Mutating a minibinder against a UPF0102 protein

The starting design was a 70-residue minibinder with four helices and two short strands, modelled against the UPF0102 protein Greene041614_979 from the Patescibacteria group. Nothing was tested at the bench: all structures and effects on binding are computed predictions.

Target: MYQRHLIGKLGEDVSIKFLMKRGFAVVARNYRKKYGEIDVIAKKTGKLHFIEVKTVSCEMVSREGKTIINNSKQLFRVEENVHQKKLHSLFLTIQAYLAEQFVDKEQEWQLDVHVVYLDVRKKTAKVDVLENVAY

Starting design: MSLKEELLDLVNLYLMFTAKLHFDEDGEYVIFDIDNEEVEEYVDSLTEEEIEEKIKEYKKIFASEDFFIQ

Backbone model:
């Protein structure tokens, strides 16, 4: 459905703004090779961050004056749905980027996952970062 | 999903793509600077024909690659 595509694009926009707020420079978006795609590539203090963005539509509710995500079952499934085949594809694409941009150089890097929770009706979002995901 | 619900989702998405956003005090939540009640009232004021026309307009906007270029 086209709405799922739009929700994914919005999640990437939110992820990028989240990074910029925290002092990252966004280097590339939607870097694609035949091996796979990297959603966002960003840099801070000499280290590259390769970012996979997972976007989840959810309901956010107010409790005790704070906005919280309603129903943690969706949180579990997003984190558990990273397939080994997807991680391998990401790794190959990261290596292609590094080979293109840093010929004969060592470049410090890490892979992060941004889980972006969106409530389209309330027009709010939350970004959870899973830093330095092991391959 | 009703036509009103479909248009509401499209309007909200459009506004979220184009709005300024802020982070809450703790920096955890992103808040889009948009009035939720105003959007719902707008959609509720439309006839079925107007809703169908607006849905087509938003779909055309989102089909344009120019809308997403940074």
């Amino acid at each position: 459905m086209y709405q799922r595509h739009l929700i994914g694009k919005l999640g990437e926009d939110v992820s990028i703004k989240f990074l910029m707020k925290r002092g990252f420079a966004v280097v590339a978006r939607n870097y694609r090779k035949k091996y796979g795609e990297i959603d966002v590539i960003a840099k801070k203090t000499g280290k590259l961050h390769f970012i996979e963005v997972k976007t989840v539509s959810c309901e956010m509710v107010s409790r005790e004056g704070k906005t919280i995500i309603n129903n943690s079952k969706q949180l579990f499934r997003v984190e558990e749905n990273v397939h080994q085949k997807k991680l391998h594809s990401l790794f190959l694409t990261i290596q292609a980027y590094l080979a293109e941009q840093f010929v004969d150089k060592e470049q410090e890097w890490q892979l992060d996952v941004h889980v972006v929770y969106l409530d389209v009706r309330k027009k709010t979002a939350k970004v959870d970062v899973l830093e330095n995901v092991a391959y | 999903m009703s036509l009103k619900e479909e248009l509401l989702d499209l309007v909200n998405l459009y506004l979220m793509f184009t709005a300024k956003l802020h982070f809450d005090e703790d920096g955890e939540y992103v808040i889009f600077d948009i009035d939720n009640e105003e959007v719902e009232e707008y959609v509720d004021s439309l006839t079925e024909e107007e809703i169908e026309e607006k849905i087509k307009e938003y779909k055309k906007i989102f089909a344009s690659e120019d809308f997403f270029i940074q």

The binder's first helix lay between the target's N-terminal helix and its loop around V120 and R121. The first strand reached target K17, F18 and K21, while the second paired with the target backbone at K123 and A125. Each variant was made from the running best, and its mutations were carried forward only if it ranked higher.

The first variant was L8→Y + D9→N + N12→Q. L8 had grazed target R121, D9 had formed a salt bridge with it, and N12 had hydrogen-bonded to target V120 and K123. The combination ranked lower. Y8 and N9 made no lasting contact, and Q12 only rested against K123, so the lost polar interactions were a likely cost.

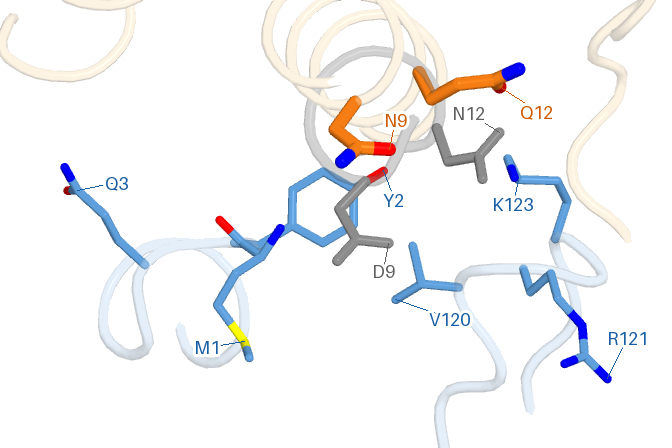
N12→Q and D9→N near target V120, R121 and K123, with old side chains gray, new ones orange and target residues blue. Only one of the repeated predictions is pictured each time, with dashes for its possible hydrogen bonds; a bond that most other predictions lack is treated as absent in the text.

In L10→W + E28→P + N36→Q, the old leucine had touched target Y2, the loop glutamate had skimmed K126 and V127, and the asparagine had hydrogen-bonded to K122 and K123. The predicted effect was strongly negative. The binder could not be placed reliably, leaving the cause open.

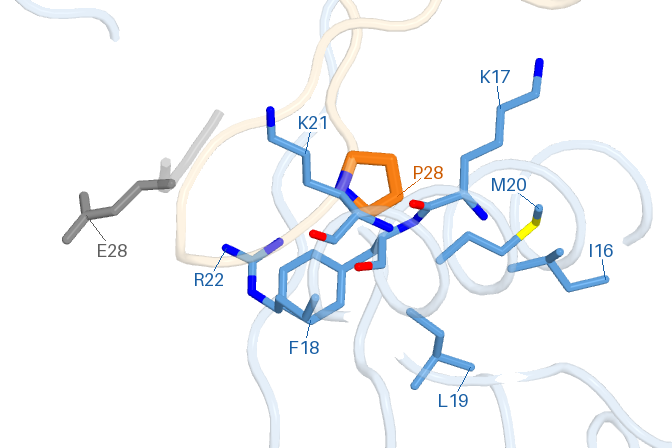
E28→P, laid onto the earlier pose, near target K17, F18, K21 and R22.

N12→Q + F32→M changed the same first-helix asparagine as before and a second-strand phenylalanine that lay against target K123 and T124. It underperformed in silico. Q12 made only glancing contact and M32 none that lasted, while binder Y29 replaced V30 as backbone partner of target A125, suggesting that the strand had slipped.

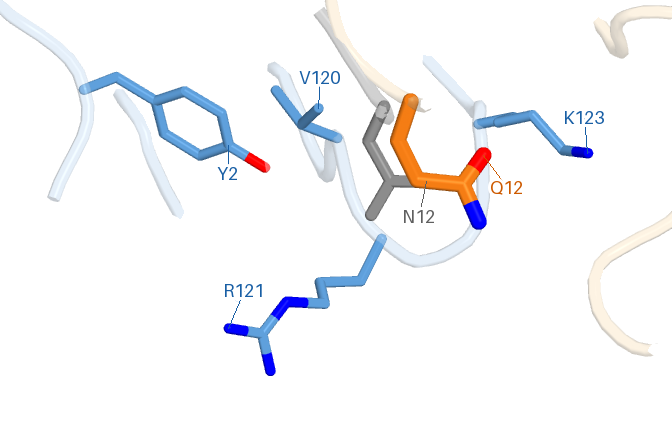
N12→Q beside target V120, R121 and K123.

E28→F put a ring on the loop position that skimmed target K126 and V127. It was predicted to be neutral. The ring merely brushed these and neighbouring residues, apparently finding no pocket.

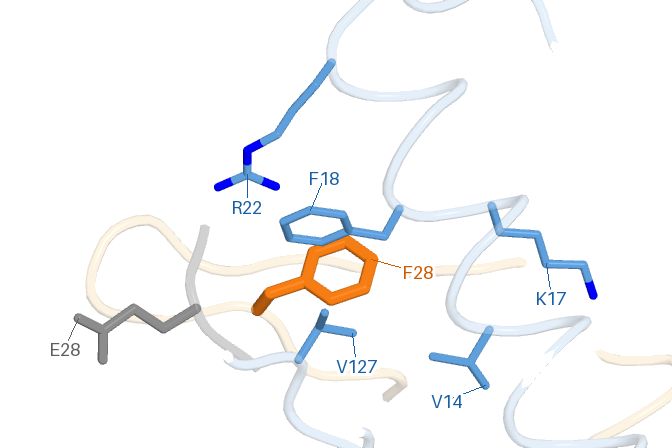
E28→F near target F18, R22 and V127.

Y29→F + I34→V trimmed two loop residues, the first resting on target M60, T67 and K126, the second on K123. The pair ranked higher and became the running best. Both kept their partners, and binder L21 and F23 gained contacts with target K17, though a salt bridge to target K66 went. Shedding a hydroxyl and a carbon may have let the strands settle, but neither mutation was tested alone.

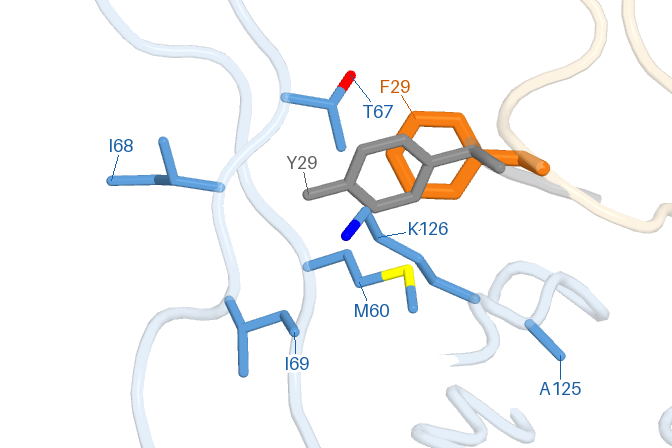
Y29→F among target M60, T67 and K126.

L10→A shortened a first-helix leucine that now leaned on target Q3. The ranking hardly moved. Alanine only grazed target Y2, so the leucine's packing probably contributed little.

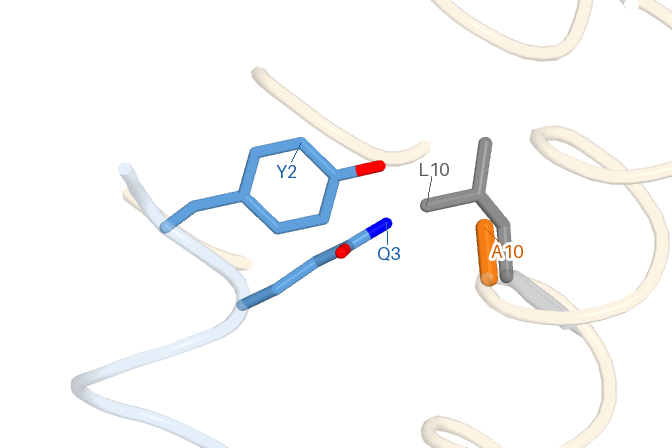
L10→A near target Y2 and Q3.

N12→S shrank the asparagine that lay against target V120 and hydrogen-bonded to K123. Predicted to be beneficial, it joined the running best. Serine kept the bond to K123, and binder E5 gained a backbone hydrogen bond with target R121. A short polar side chain plausibly let the helix fit this loop better, consistent with both lower-ranking glutamine variants.

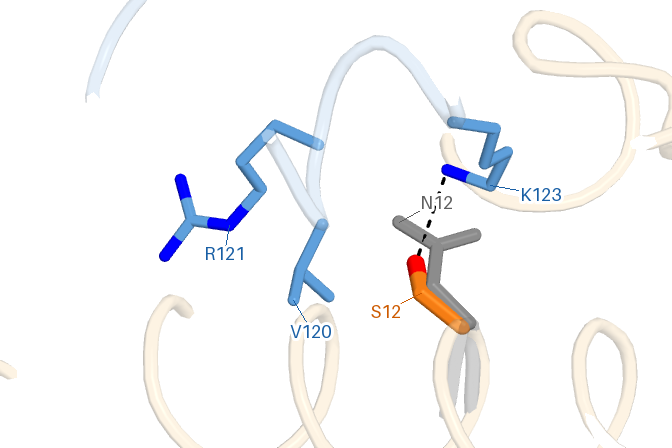
N12→S beside target V120, R121 and K123.

Next came M16→T + V30→F + F68→Q. M16 had nestled among target L10, L118, V120 and K123; V30 had touched target V14 and paired with A125; F68 had covered target H5 and L6. This variant was far inferior by the score, and no dependable pose emerged. Lost hydrophobic packing or crowding by the new ring could have been responsible.

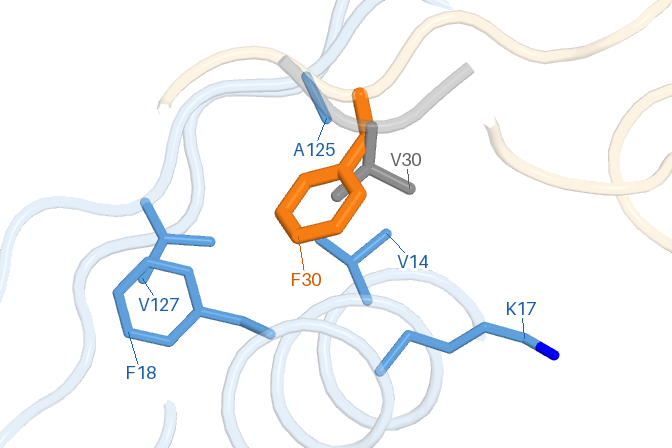
V30→F near target V14, F18 and A125.

M1→L + F17→Y + F32→L altered a terminus that grazed target R121, a helix ring on target L6 and K9, and the strand ring now contacting target L10, V14, L118 and K123. It ranked much lower. Y17 hydrogen-bonded to the backbone of target L6, while L32 kept only packing against K123. Withdrawal from the hydrophobic patch was a plausible cause, though not an isolated one.

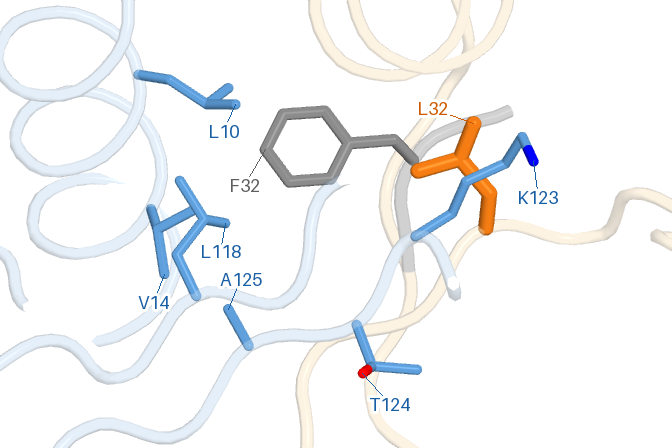
F32→L among target L10, V14, L118 and K123.

V30→I added a carbon to the strand residue on target V14. The predicted effect was negligible. Isoleucine preserved the backbone pairing and reached target K17 and F18, but binder F23 lost F18, perhaps an even trade.

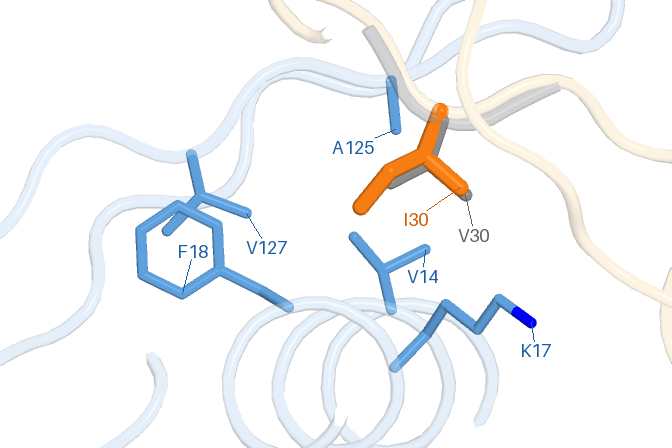
V30→I near target V14, K17 and F18.

I61→L changed a third-helix residue with no persistent target contact. It was predicted to be neutral, as might be expected for a similar side chain that also stayed off the target.

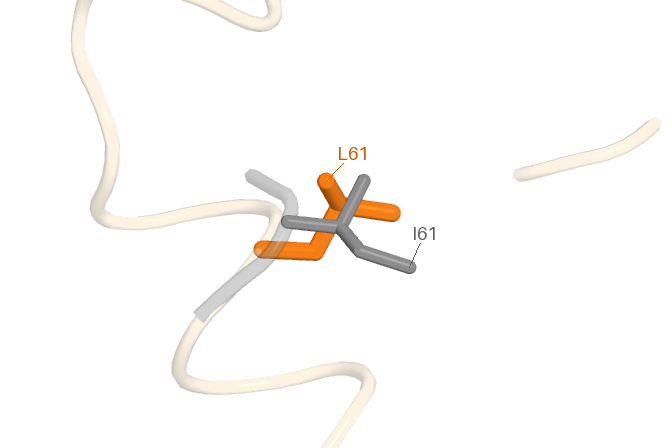
I61→L, with no target residue near enough to draw.

E28→K + A63→P reversed a charge resting on target K126 and replaced a third-helix alanine that had no regular partner. The pair underperformed badly in silico. P63 touched target L6, but K28 scarcely reached K126, and the first strand lost contacts with target D13 and K17. Charge repulsion and helix distortion were both candidate explanations.

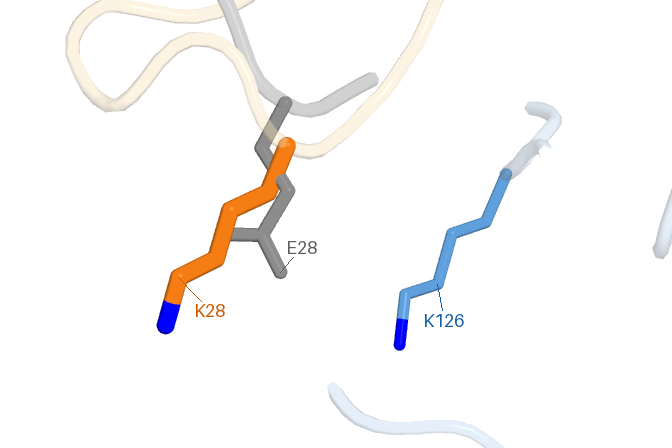
E28→K beside target K126.

G27→Q + V30→T + N36→Q replaced an unengaged loop glycine, the valine on target V14 and an asparagine bonded to target K123. It was predicted to be strongly deleterious. Q27 gained a hydrogen bond to target R22 and Q36 kept the one to K123, but T30 left V14. A polar side chain may suit that greasy spot poorly, or the loop may have needed glycine's flexibility.

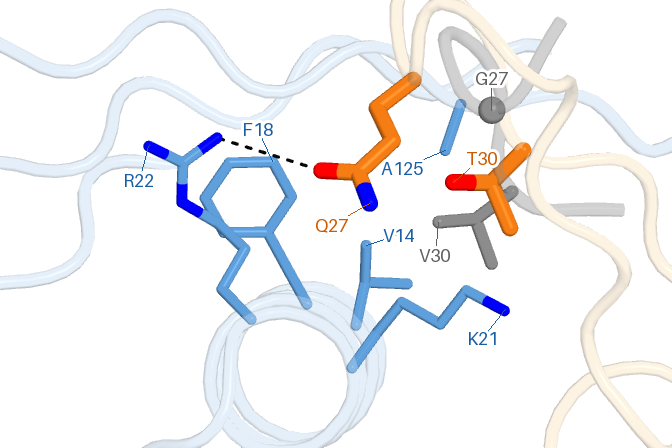
V30→T and G27→Q near target V14, R22 and A125.

K59→E reversed the charge of a third-helix lysine lying against target Y2. The variant ranked about level with the running best. The contact vanished, suggesting it was dispensable.

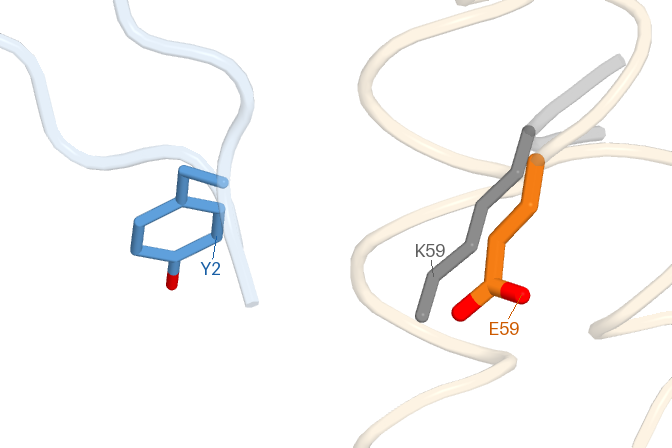
K59→E near target Y2.

E28→P + K59→E + F62→D combined that reversal with changes to the glutamate on target K126 and a ring on target Y2 and L6. The predicted effect was negative. P28 gained a backbone bond to target V127, but binder L21 lost contacts, and D62 sat against target H5 and L6. Putting a charge against leucine may have been costly, although the proline could also have mattered.

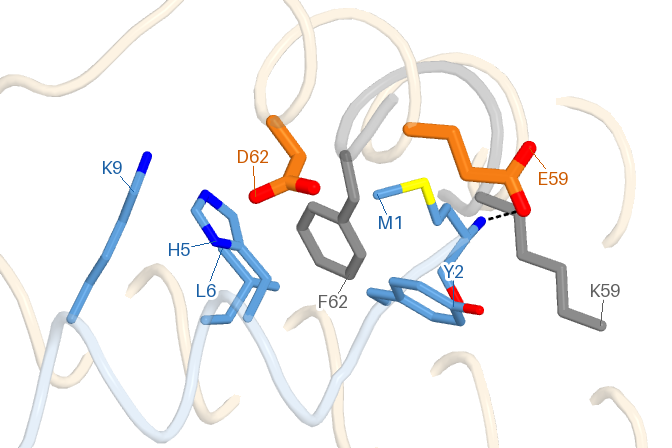
F62→D and K59→E near target Y2, H5 and L6.

E5→D + L10→K + F17→A lay entirely in the first helix. E5 had a backbone hydrogen bond with target R121, binder L10 was just brushing target Q3, and F17 lay on target L6 and K9. Superior by the score, this became the running best. D5 added packing and a salt bridge with R121, K10 hydrogen-bonded to Q3, and A17 made only faint contact. The polar gains may have outweighed losing the ring, but the credit could not be divided.

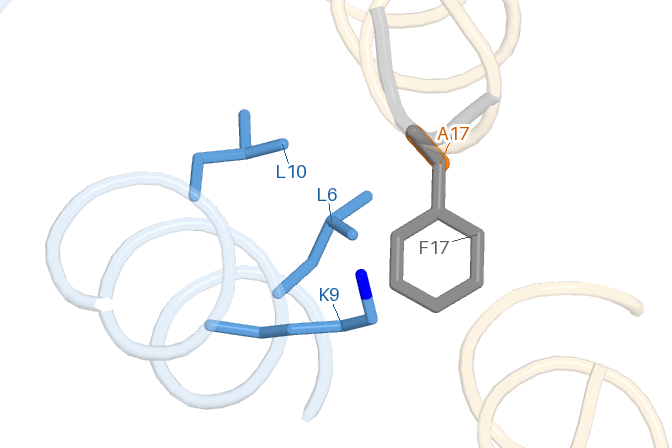
F17→A near target L6, K9 and L10.

A63→P was then tried alone, with the alanine now touching target Y2. It ranked lower. Proline only skimmed the target's N-terminus, and binder F67 and F68 came off target L6. Lacking a backbone amide hydrogen, proline probably disturbed the helix and shifted the segment after it.

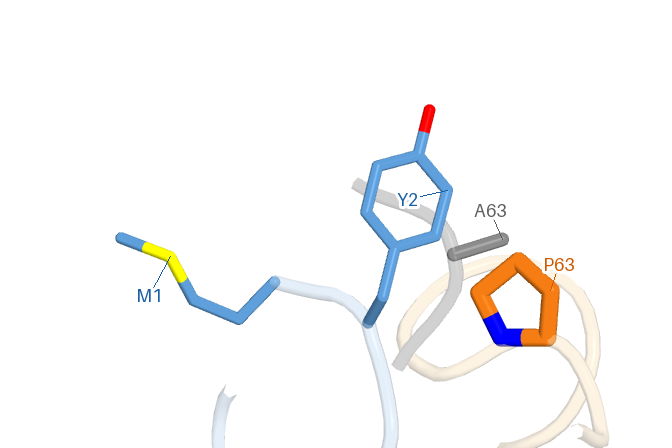
A63→P near target M1 and Y2, with the old binder laid onto the new pose.

K10→A + L21→M replaced the lysine bonded to target Q3 and a first-strand leucine seated against target D13, V14 and K17. The predicted effect was severely negative, with no trustworthy pose. Since alanine had been tolerated at binder position 10 earlier, suspicion fell on swapping branched leucine for flexible methionine, though the background had changed.

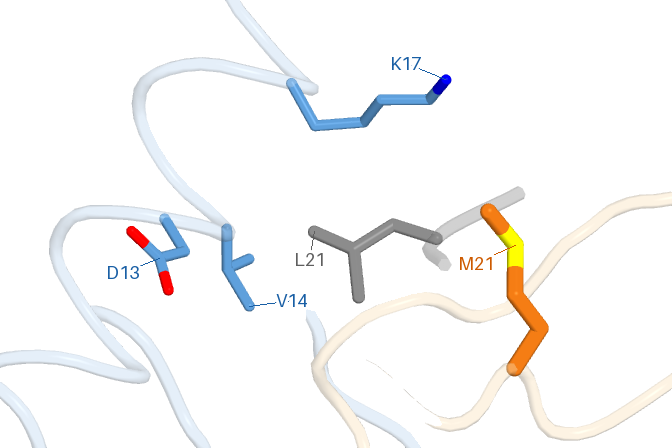
L21→M, laid onto the earlier pose, near target D13, V14 and K17.

E28→K by itself reversed the loop charge resting on target K126. It ranked far lower. K28 hardly touched K126, and binder D5 lost its packing against target R121. These small contact changes did not explain so large a drop. Repulsion between lysines was a reasonable inference, since uncharged phenylalanine had been tolerated here.

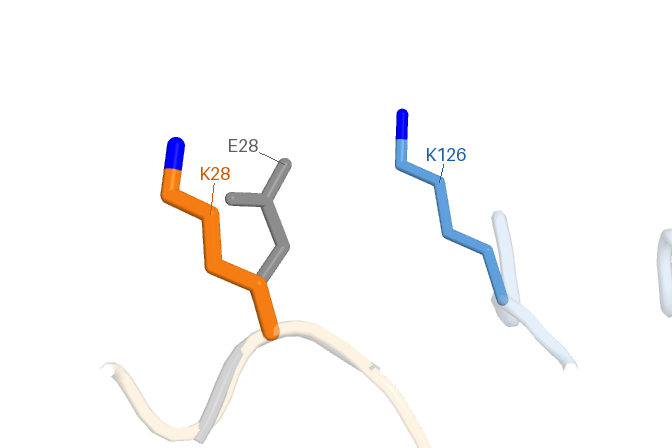
E28→K next to target K126.

The overall best design carried E5→D + L10→K + N12→S + F17→A + Y29→F + I34→V. It ranked far above the start, and its interface was predicted with confidence.

Final design: MSLKDELLDKVSLYLMATAKLHFDEDGEFVIFDVDNEEVEEYVDSLTEEEIEEKIKEYKKIFASEDFFIQ

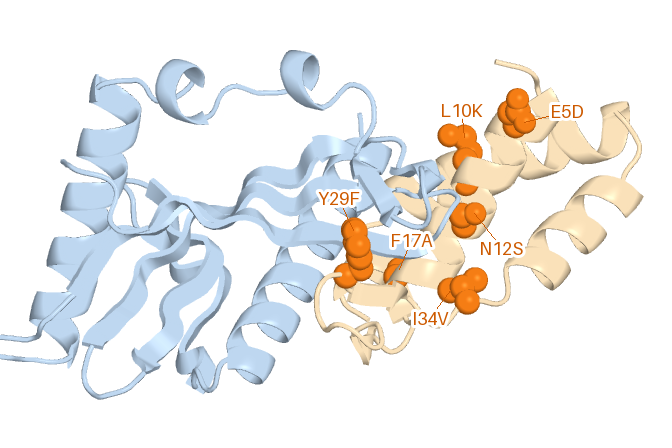
The final complex, with the target pale blue, the binder pale orange and side chains that differ from the start as orange spheres.

For this target, the predictions favored a hydrophobic centre held by strand pairing. Binder M16, L21, V30 and F32 together covered target L10, V14, L118 and V120, while the backbones of V30 and F32 paired with target A125 and K123. The best-ranking designs kept methionine at binder position 16, leucine at 21, valine or isoleucine at 30 and phenylalanine at 32, although the evidence against alternatives came from combined mutations. Rings flanked this centre: F23 on target F18, F29 on target M60, and F62, F67 and F68 on target L6.

Around the basic rim, the predictions favored aspartates at binder positions 5 and 9 facing target R121, and a small serine at 12 bonding to target K123. Binder positions 10, 59 and 61 tolerated change, and 17 did not need a ring. The clearest things to avoid in the binder were lysine at 28, beside target K126, and proline at 63; variants that shrank the central hydrophobic side chains or made them polar also ranked lower.